# Nanobody design against a Nitrososphaerota nucleotidyl transferase domain protein

Target sequence: MSRESSFDIYIEEGKRLSYLFRNLRKILQDVKYEINLLLPGSEVYLFGSTAKERYTALSDVDLLVVSDVNDSEKITMVKSTLKRKYIDYPFEFHIVDRSTYERWYKRFLSEDELVKI

Starting nanobody (VHH) sequence: QVQLQESGGGLVQAGGSLRLSCAASGRISSNLAIGWFRQAPGKEREFVAAILWSSGKTNYADSVKGRFTISRDNAKNTVYLQMNSLKPEDTAVYYCAAKHLFSRDGGEDYWGQGTQVTVSS

Backbone model:
Amino acid sequence: MSRESSFDIYIEEGKRLSYLFRNLRKILQDVKYEINLLLPGSEVYLFGSTAKERYTALSDVDLLVVSDVNDSEKITMVKSTLKRKYIDYPFEFHIVDRSTYERWYKRFLSEDELVKI
Amino acid sequence: QVQLQESGGGLVQAGGSLRLSCAASGRISSNLAIGWFRQAPGKEREFVAAILWSSGKTNYADSVKGRFTISRDNAKNTVYLQMNSLKPEDTAVYYCAAKHLFSRDGGEDYWGQGTQVTVSS
Repeated sequence: MSRESSFDIYIEEGKRLSYLFRNLRKILQDVKYEINLLLPGSEVYLFGSTAKERYTALSDVDLLVVSDVNDSEKITMVKSTLKRKYIDYPFEFHIVDRSTYERWYKRFLSEDELVKI
Repeated sequence: QVQLQESGGGLVQAGGSLRLSCAASGRISSNLAIGWFRQAPGKEREFVAAILWSSGKTNYADSVKGRFTISRDNAKNTVYLQMNSLKPEDTAVYYCAAKHLFSRDGGEDYWGQGTQVTVSS
């Protein structure tokens, strides 16, 4: 068993995460485009520690997607599609409809906690 | 699944005070938002105040700022709405409502049965 194979996997994981955080805004623009192919007219926000630019190697990148679609089966399929497409990224997709966003989320997330992409 | 039970409503004179309680039971998460909406006869239900369980961060409708205070008691899983300087315009059925933010399944809003507040002139 090659110890170099395990070490190489660790090094490549570190390189991938470093690339993500150095290129986060560009990558998130691509993610927004993909989301809008699946859910046209959606707004996409970055929130949590990543929105405050307090990254760690194990941090999730939490994305809030505000959509006019409220079909739960469609939403489930979209989340699965996005998770598969971005399997190598620490993205978490939270999809909510406009009324839920306005009623609850918008009230509690400050400018530095919720960054529009 | 959160169950909400309001209490503390009643009749009060203008300028008076009243405290509403909302007892929450079931699954209480750190990301639970819980608060109050109200509906006067012939009007749409409107937001009053809410608090985020984990941080204690609050939000108020402009019409009640400075007069109403929302708070929580973590030991009792209860949210309070202290209503001071009450006006006849505050007359409504007050509903406790809650939502788990960032729920994996989207989650639903939870609503209590409502408690009547009547402010006489």

The target was a polymerase nucleotidyl transferase domain-containing protein from Nitrososphaerota, possibly just one domain of it. The site centred on a helical stretch bearing Arg103, Trp104, Tyr105, Arg107 and Phe108, beside strand residues Phe47 and His94. All structures and binding outcomes here were computed, not measured.

Residues are numbered sequentially along each chain, not by an antibody scheme. Each candidate was made from the working design, the best one up to that point, and compared with it.

## 1. L101G

With L101G, the binder likely ranked far below the working design. Leu101, in the binder's CDR3, had rested against target Trp104 and Tyr105, and the glycine variant could not be placed on the target with confidence. Glycine probably both removed a hydrophobic cover for these rings and loosened the loop. The edit was dropped.

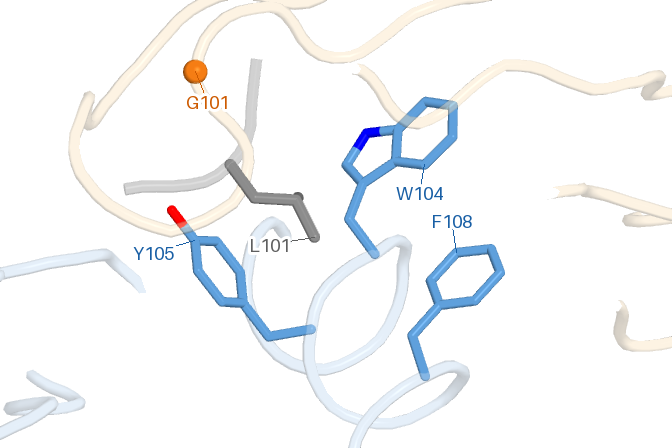
L101G overlaid on the earlier pose, with the old side chain in gray, the new in orange, and target Trp104, Tyr105 and Phe108 in blue. Dashes in these pictures mark polar contacts in a single prediction; only those that persist from model to model count as bonds in the text.

## 2. K57G and D109F

K57G and D109F together rendered the binder far less potent in predicted binding, and neither was kept. Lys57 in CDR2 had lain against target Phe108, hydrogen-bonded to its backbone and formed a salt bridge with Glu113. Asp109 in CDR3 had paired with target Arg103, and both touched and hydrogen-bonded to Trp104. No reliable pose emerged. Neither new side chain could supply those polar interactions, but the loss could not be assigned to either edit.

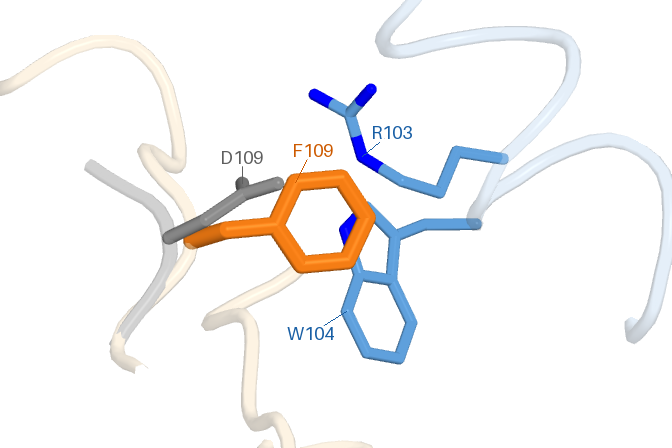
D109F overlaid on the earlier pose, with target Arg103 and Trp104.

## 3. A97G

The A97G variant probably bound about as strongly as the working design and was not adopted. The methyl group of binder Ala97, at the base of CDR3, had packed against target Trp104, which glycine only grazed. That small contact appeared dispensable.

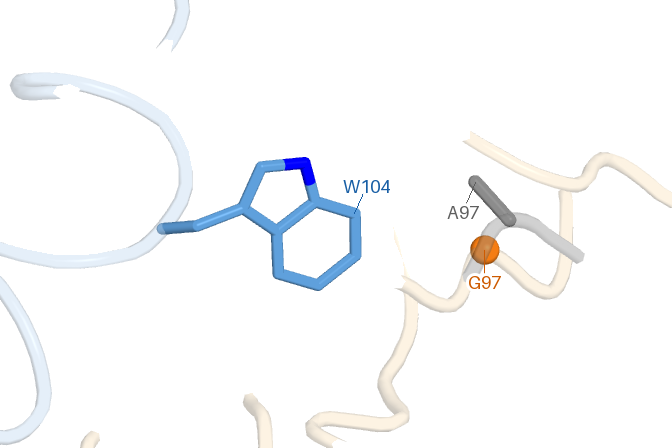
A97G beside target Trp104.

## 4. A33T and G107P

With A33T and G107P in place, the binder was predicted to underperform the working design by a wide margin. Ala33 in CDR1 had sat against target Trp104 and Phe108, while Gly107 in CDR3 had no consistent contact. The variant's pose was uncertain. Threonine might have crowded the rings, or proline might have distorted the loop; this candidate could not distinguish the two. Both edits were discarded.

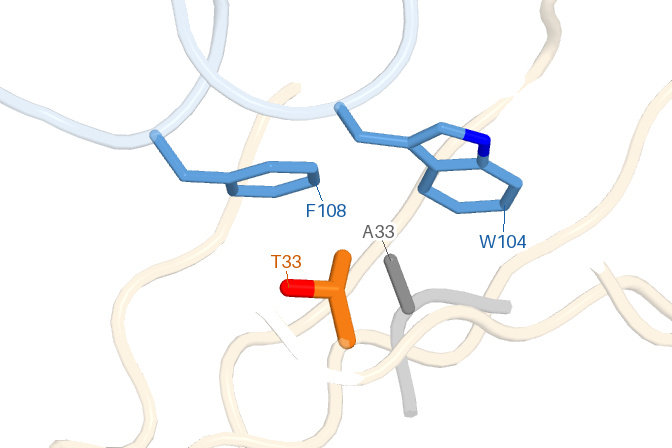
A33T with target Trp104 and Phe108.

## 5. A50V

Against the target, the A50V form was predicted to perform on a par with the working design. Ala50 in CDR2 had touched target Phe108. Valine also reached Trp104 and Arg107, and binder Leu101 gained contact with Phe108. There seemed to be room for a larger hydrophobic group, but filling it brought no clear benefit, so alanine stayed.

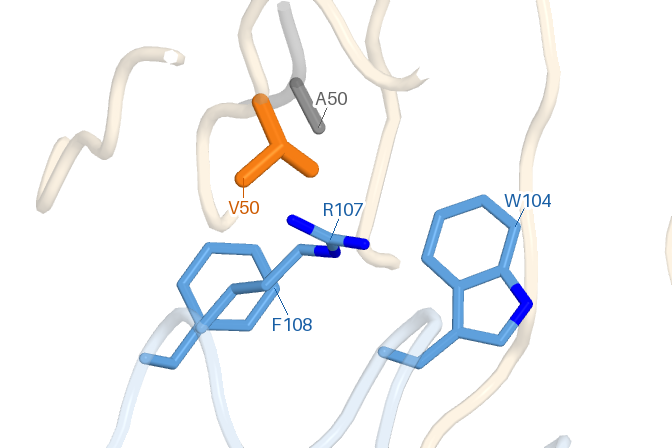
A50V among target Trp104, Arg107 and Phe108.

## 6. I51V

With I51V, the binder likely ranked alongside the working design. Both isoleucine and valine at this CDR2 position only brushed target Phe108, so trimming one carbon changed little at the interface. Ile51 was retained.

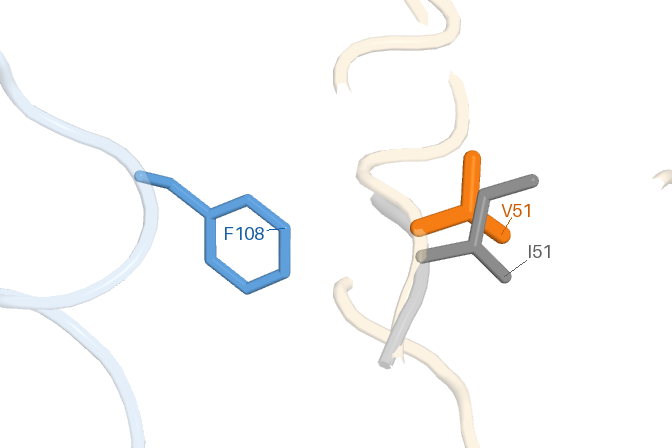
I51V near target Phe108.

## 7. N59D and K99N

N59D and K99N rendered the binder more potent in predicted binding. Asn59 in CDR2 had packed against target Arg107 and hydrogen-bonded to its backbone; aspartate kept the packing and exchanged that bond for a salt bridge. In CDR3, Lys99 had touched target Thr100 and Trp104, whereas the shorter asparagine retained only Trp104.

Adding a negative charge and removing a positive one plausibly suited a helix carrying Arg103 and Arg107, although neither edit was tested alone. Both entered the working design.

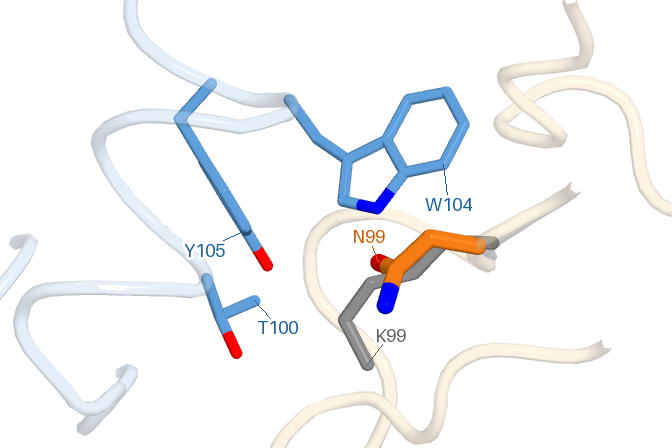
K99N with target Thr100, Trp104 and Tyr105.

## 8. G107Y

The G107Y variant probably bound about as strongly as the working design. Binder Gly107 had by now made marginal contact with target Thr100. Tyrosine instead lay against Val96 and hydrogen-bonded to Lys79. The position accepted a large ring, but the new contacts gave no evident advantage, and the edit was set aside.

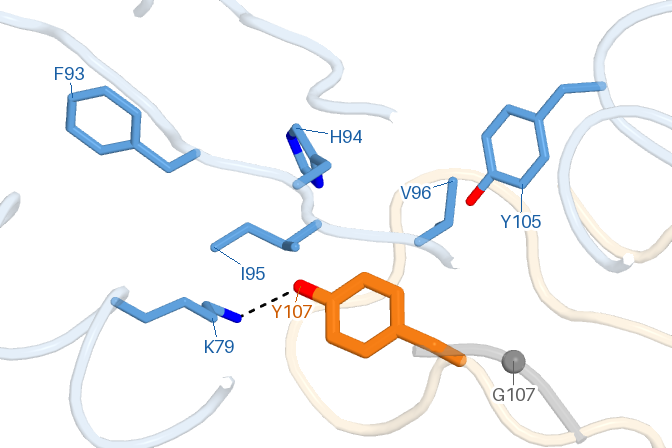
G107Y with target Lys79, Val96 and nearby residues.

## 9. F102I

With F102I in place, the binder was predicted to underperform the working design. Phe102 in CDR3 had nestled against target Phe47, His94 and Tyr105, with a backbone hydrogen bond to Tyr105. Isoleucine kept Phe47 and His94 but lost Tyr105, whose hydrogen bond passed to binder Leu101. A shorter, branched side chain probably filled this aromatic pocket less well. Phenylalanine stayed.

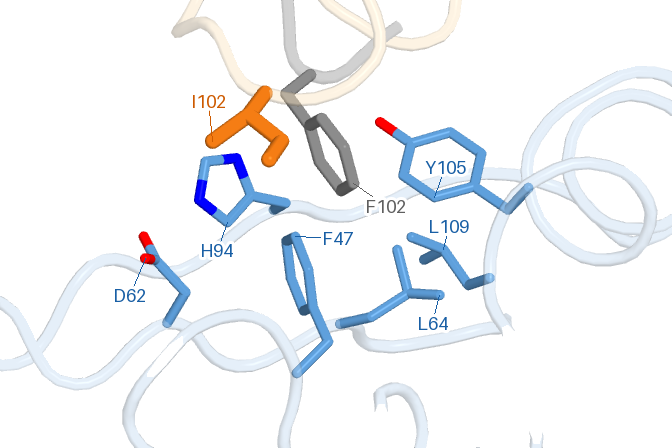
F102I with target Phe47, His94, Tyr105 and their neighbours.

## 10. T58M and H100Y

Against the target, the form carrying T58M and H100Y was predicted to perform on a par with the working design. Thr58 in CDR2 had skimmed target Phe108, and methionine made no lasting contact. At CDR3 position 100, histidine and tyrosine alike scarcely reached target Tyr105. Both positions were peripheral to the interface, and the pair was not carried forward.

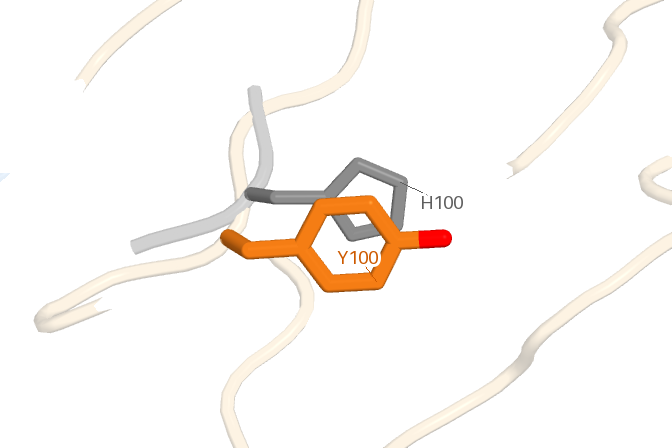
H100Y, with no target residue close enough to be drawn.

## 11. G107P

With G107P alone, the binder likely ranked above the working design. Where binder Gly107 had grazed target Thr100, proline packed against Val96, and binder Arg104 gained salt bridges with target Asp60 and Glu92. Tyrosine had also reached Val96 without benefit, so the gain may have come from proline restraining CDR3 in a shape that presented Arg104 to the acidic residues.

The result cast suspicion on A33T in candidate 4, though the background had changed since then. G107P was adopted.

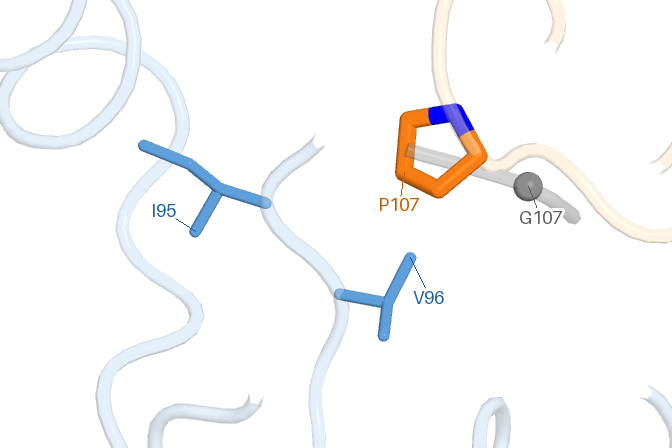
G107P beside target Ile95 and Val96.

## 12. H100Y

H100Y alone rendered the binder more potent in predicted binding and joined the working design. Tyrosine, like histidine before it, made only glancing contact with target Tyr105, so the contacts did not explain the gain. Candidate 10 had included T58M and lacked Pro107, and either difference might have accounted for its neutral result.

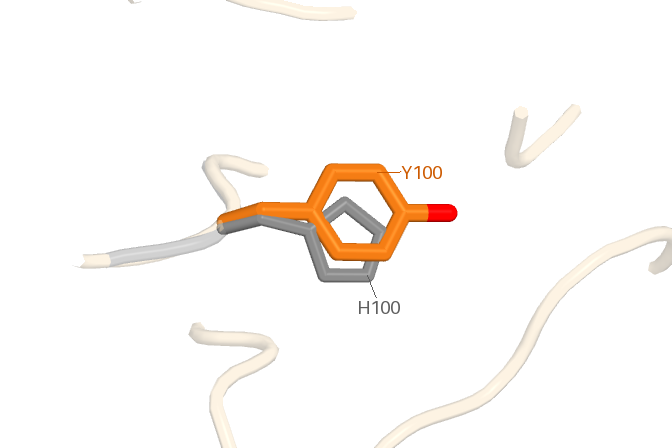
H100Y, with no target residue within drawing range.

## 13. L101V

The L101V variant probably bound far less strongly and was rejected. Valine still touched target Trp104 and Tyr105, as leucine had. However, binder Ala50 lost target Phe108, and binder Phe102 lost target Leu64 and His94. Together with the glycine result, this suggested that leucine's length and shape helped seat the surrounding interface.

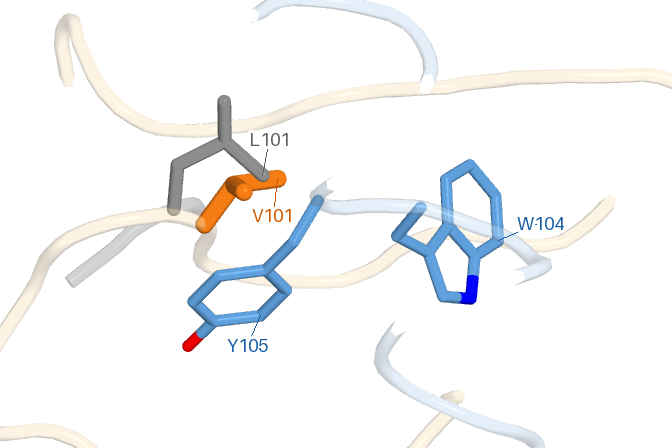
L101V against target Trp104 and Tyr105.

## 14. F102M

With F102M in place, the binder was predicted to match the working design. By this stage, binder Phe102 touched target Leu64 and Leu109 as well as Phe47, His94 and Tyr105. Methionine kept all but Leu109, preserved the backbone hydrogen bond to Tyr105 and added one to His94. Binder Leu101 also reached target Phe108. A long, flexible, nonpolar chain could apparently stand in for the ring, but without a gain it was not adopted.

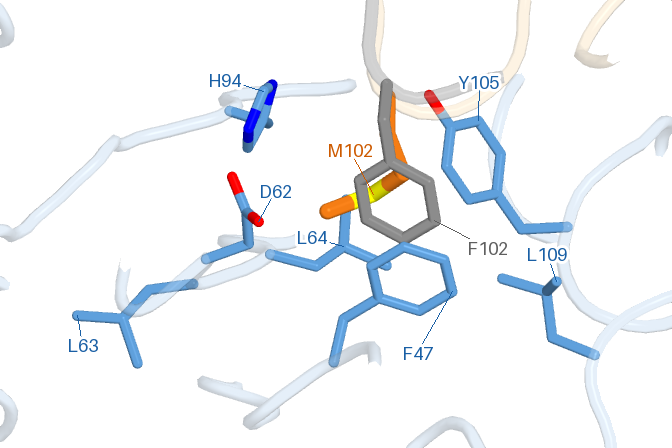
F102M with target Phe47, Leu64, His94, Tyr105, Leu109 and adjacent residues.

## 15. F102K

Against the target, the F102K form was predicted to perform far worse than the working design. Of phenylalanine's packing partners, lysine retained only target Phe47, though the backbone bond to Tyr105 survived. Binder Ser103 gained a backbone hydrogen bond to target His94, and binder Pro107 reached target Ile95, but these did not compensate. Lysine resembles methionine in length, so its charge was the likely mismatch with this largely hydrophobic pocket. The edit was dropped.

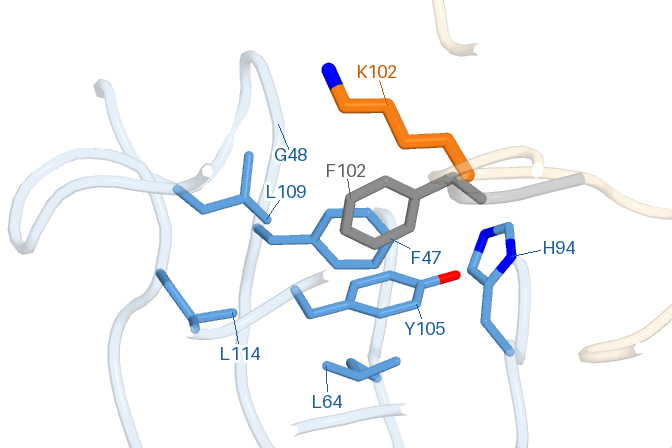
F102K with target Phe47, Leu64, His94, Tyr105 and surrounding residues.

## 16. F102I

With F102I on this later background, the binder likely ranked far below the working design, a larger setback than in candidate 9. Isoleucine touched target Phe47 and Asp62 but lost packing with Leu64, His94, Tyr105 and Leu109. The backbone bond to Tyr105 persisted, suggesting that poor filling of the pocket was the problem. Phe102 was retained.

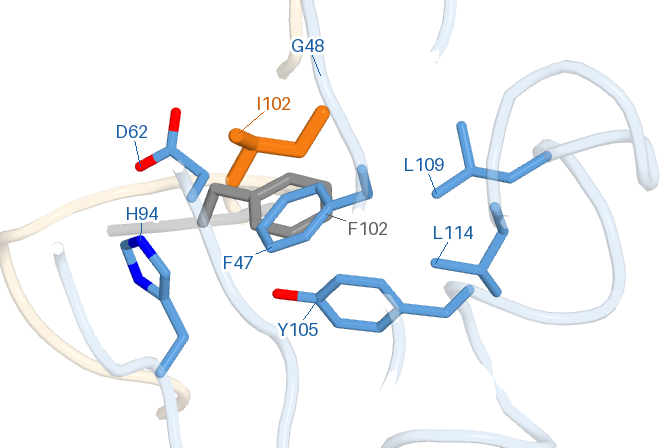
F102I with target Phe47, Asp62, His94, Tyr105 and nearby residues.

## The resulting design

The best design was candidate 12, carrying N59D, K99N, H100Y and G107P. It was predicted to bind far better than the starting nanobody, with a confidently modelled interface.

Final sequence: QVQLQESGGGLVQAGGSLRLSCAASGRISSNLAIGWFRQAPGKEREFVAAILWSSGKTDYADSVKGRFTISRDNAKNTVYLQMNSLKPEDTAVYYCAANYLFSRDGPEDYWGQGTQVTVSS

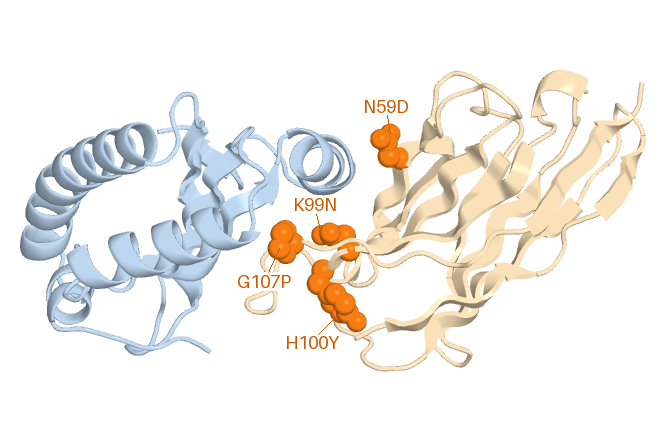
The final complex, with the target pale blue, the binder pale orange and the side chains changed from the start as orange spheres.

## What the target wanted from a binder

The predictions favoured close hydrophobic packing from CDR3: leucine at binder position 101 against target Trp104 and Tyr105, and phenylalanine or methionine at 102 in the pocket lined by target Phe47, Leu64, His94 and Tyr105. Binder Ala33, Phe37, Ala50, Leu52 and Lys57 provided further packing around target Trp104 and Phe108.

Around this core, the favoured design matched charges, with binder Asp59 facing target Arg107, binder Asp109 facing target Arg103, and binder Arg104 facing target Asp60 and Glu92. Asn99 was favoured jointly with Asp59. Pro107 probably helped by shaping the loop, while Tyr100 helped for reasons the contacts did not reveal.

The predictions argued against glycine or valine at binder position 101, isoleucine or lysine at 102, and the K57G/D109F pair, with a less certain warning against A33T. Extra contacts alone, as with Val50 or Tyr107, did not improve predicted binding.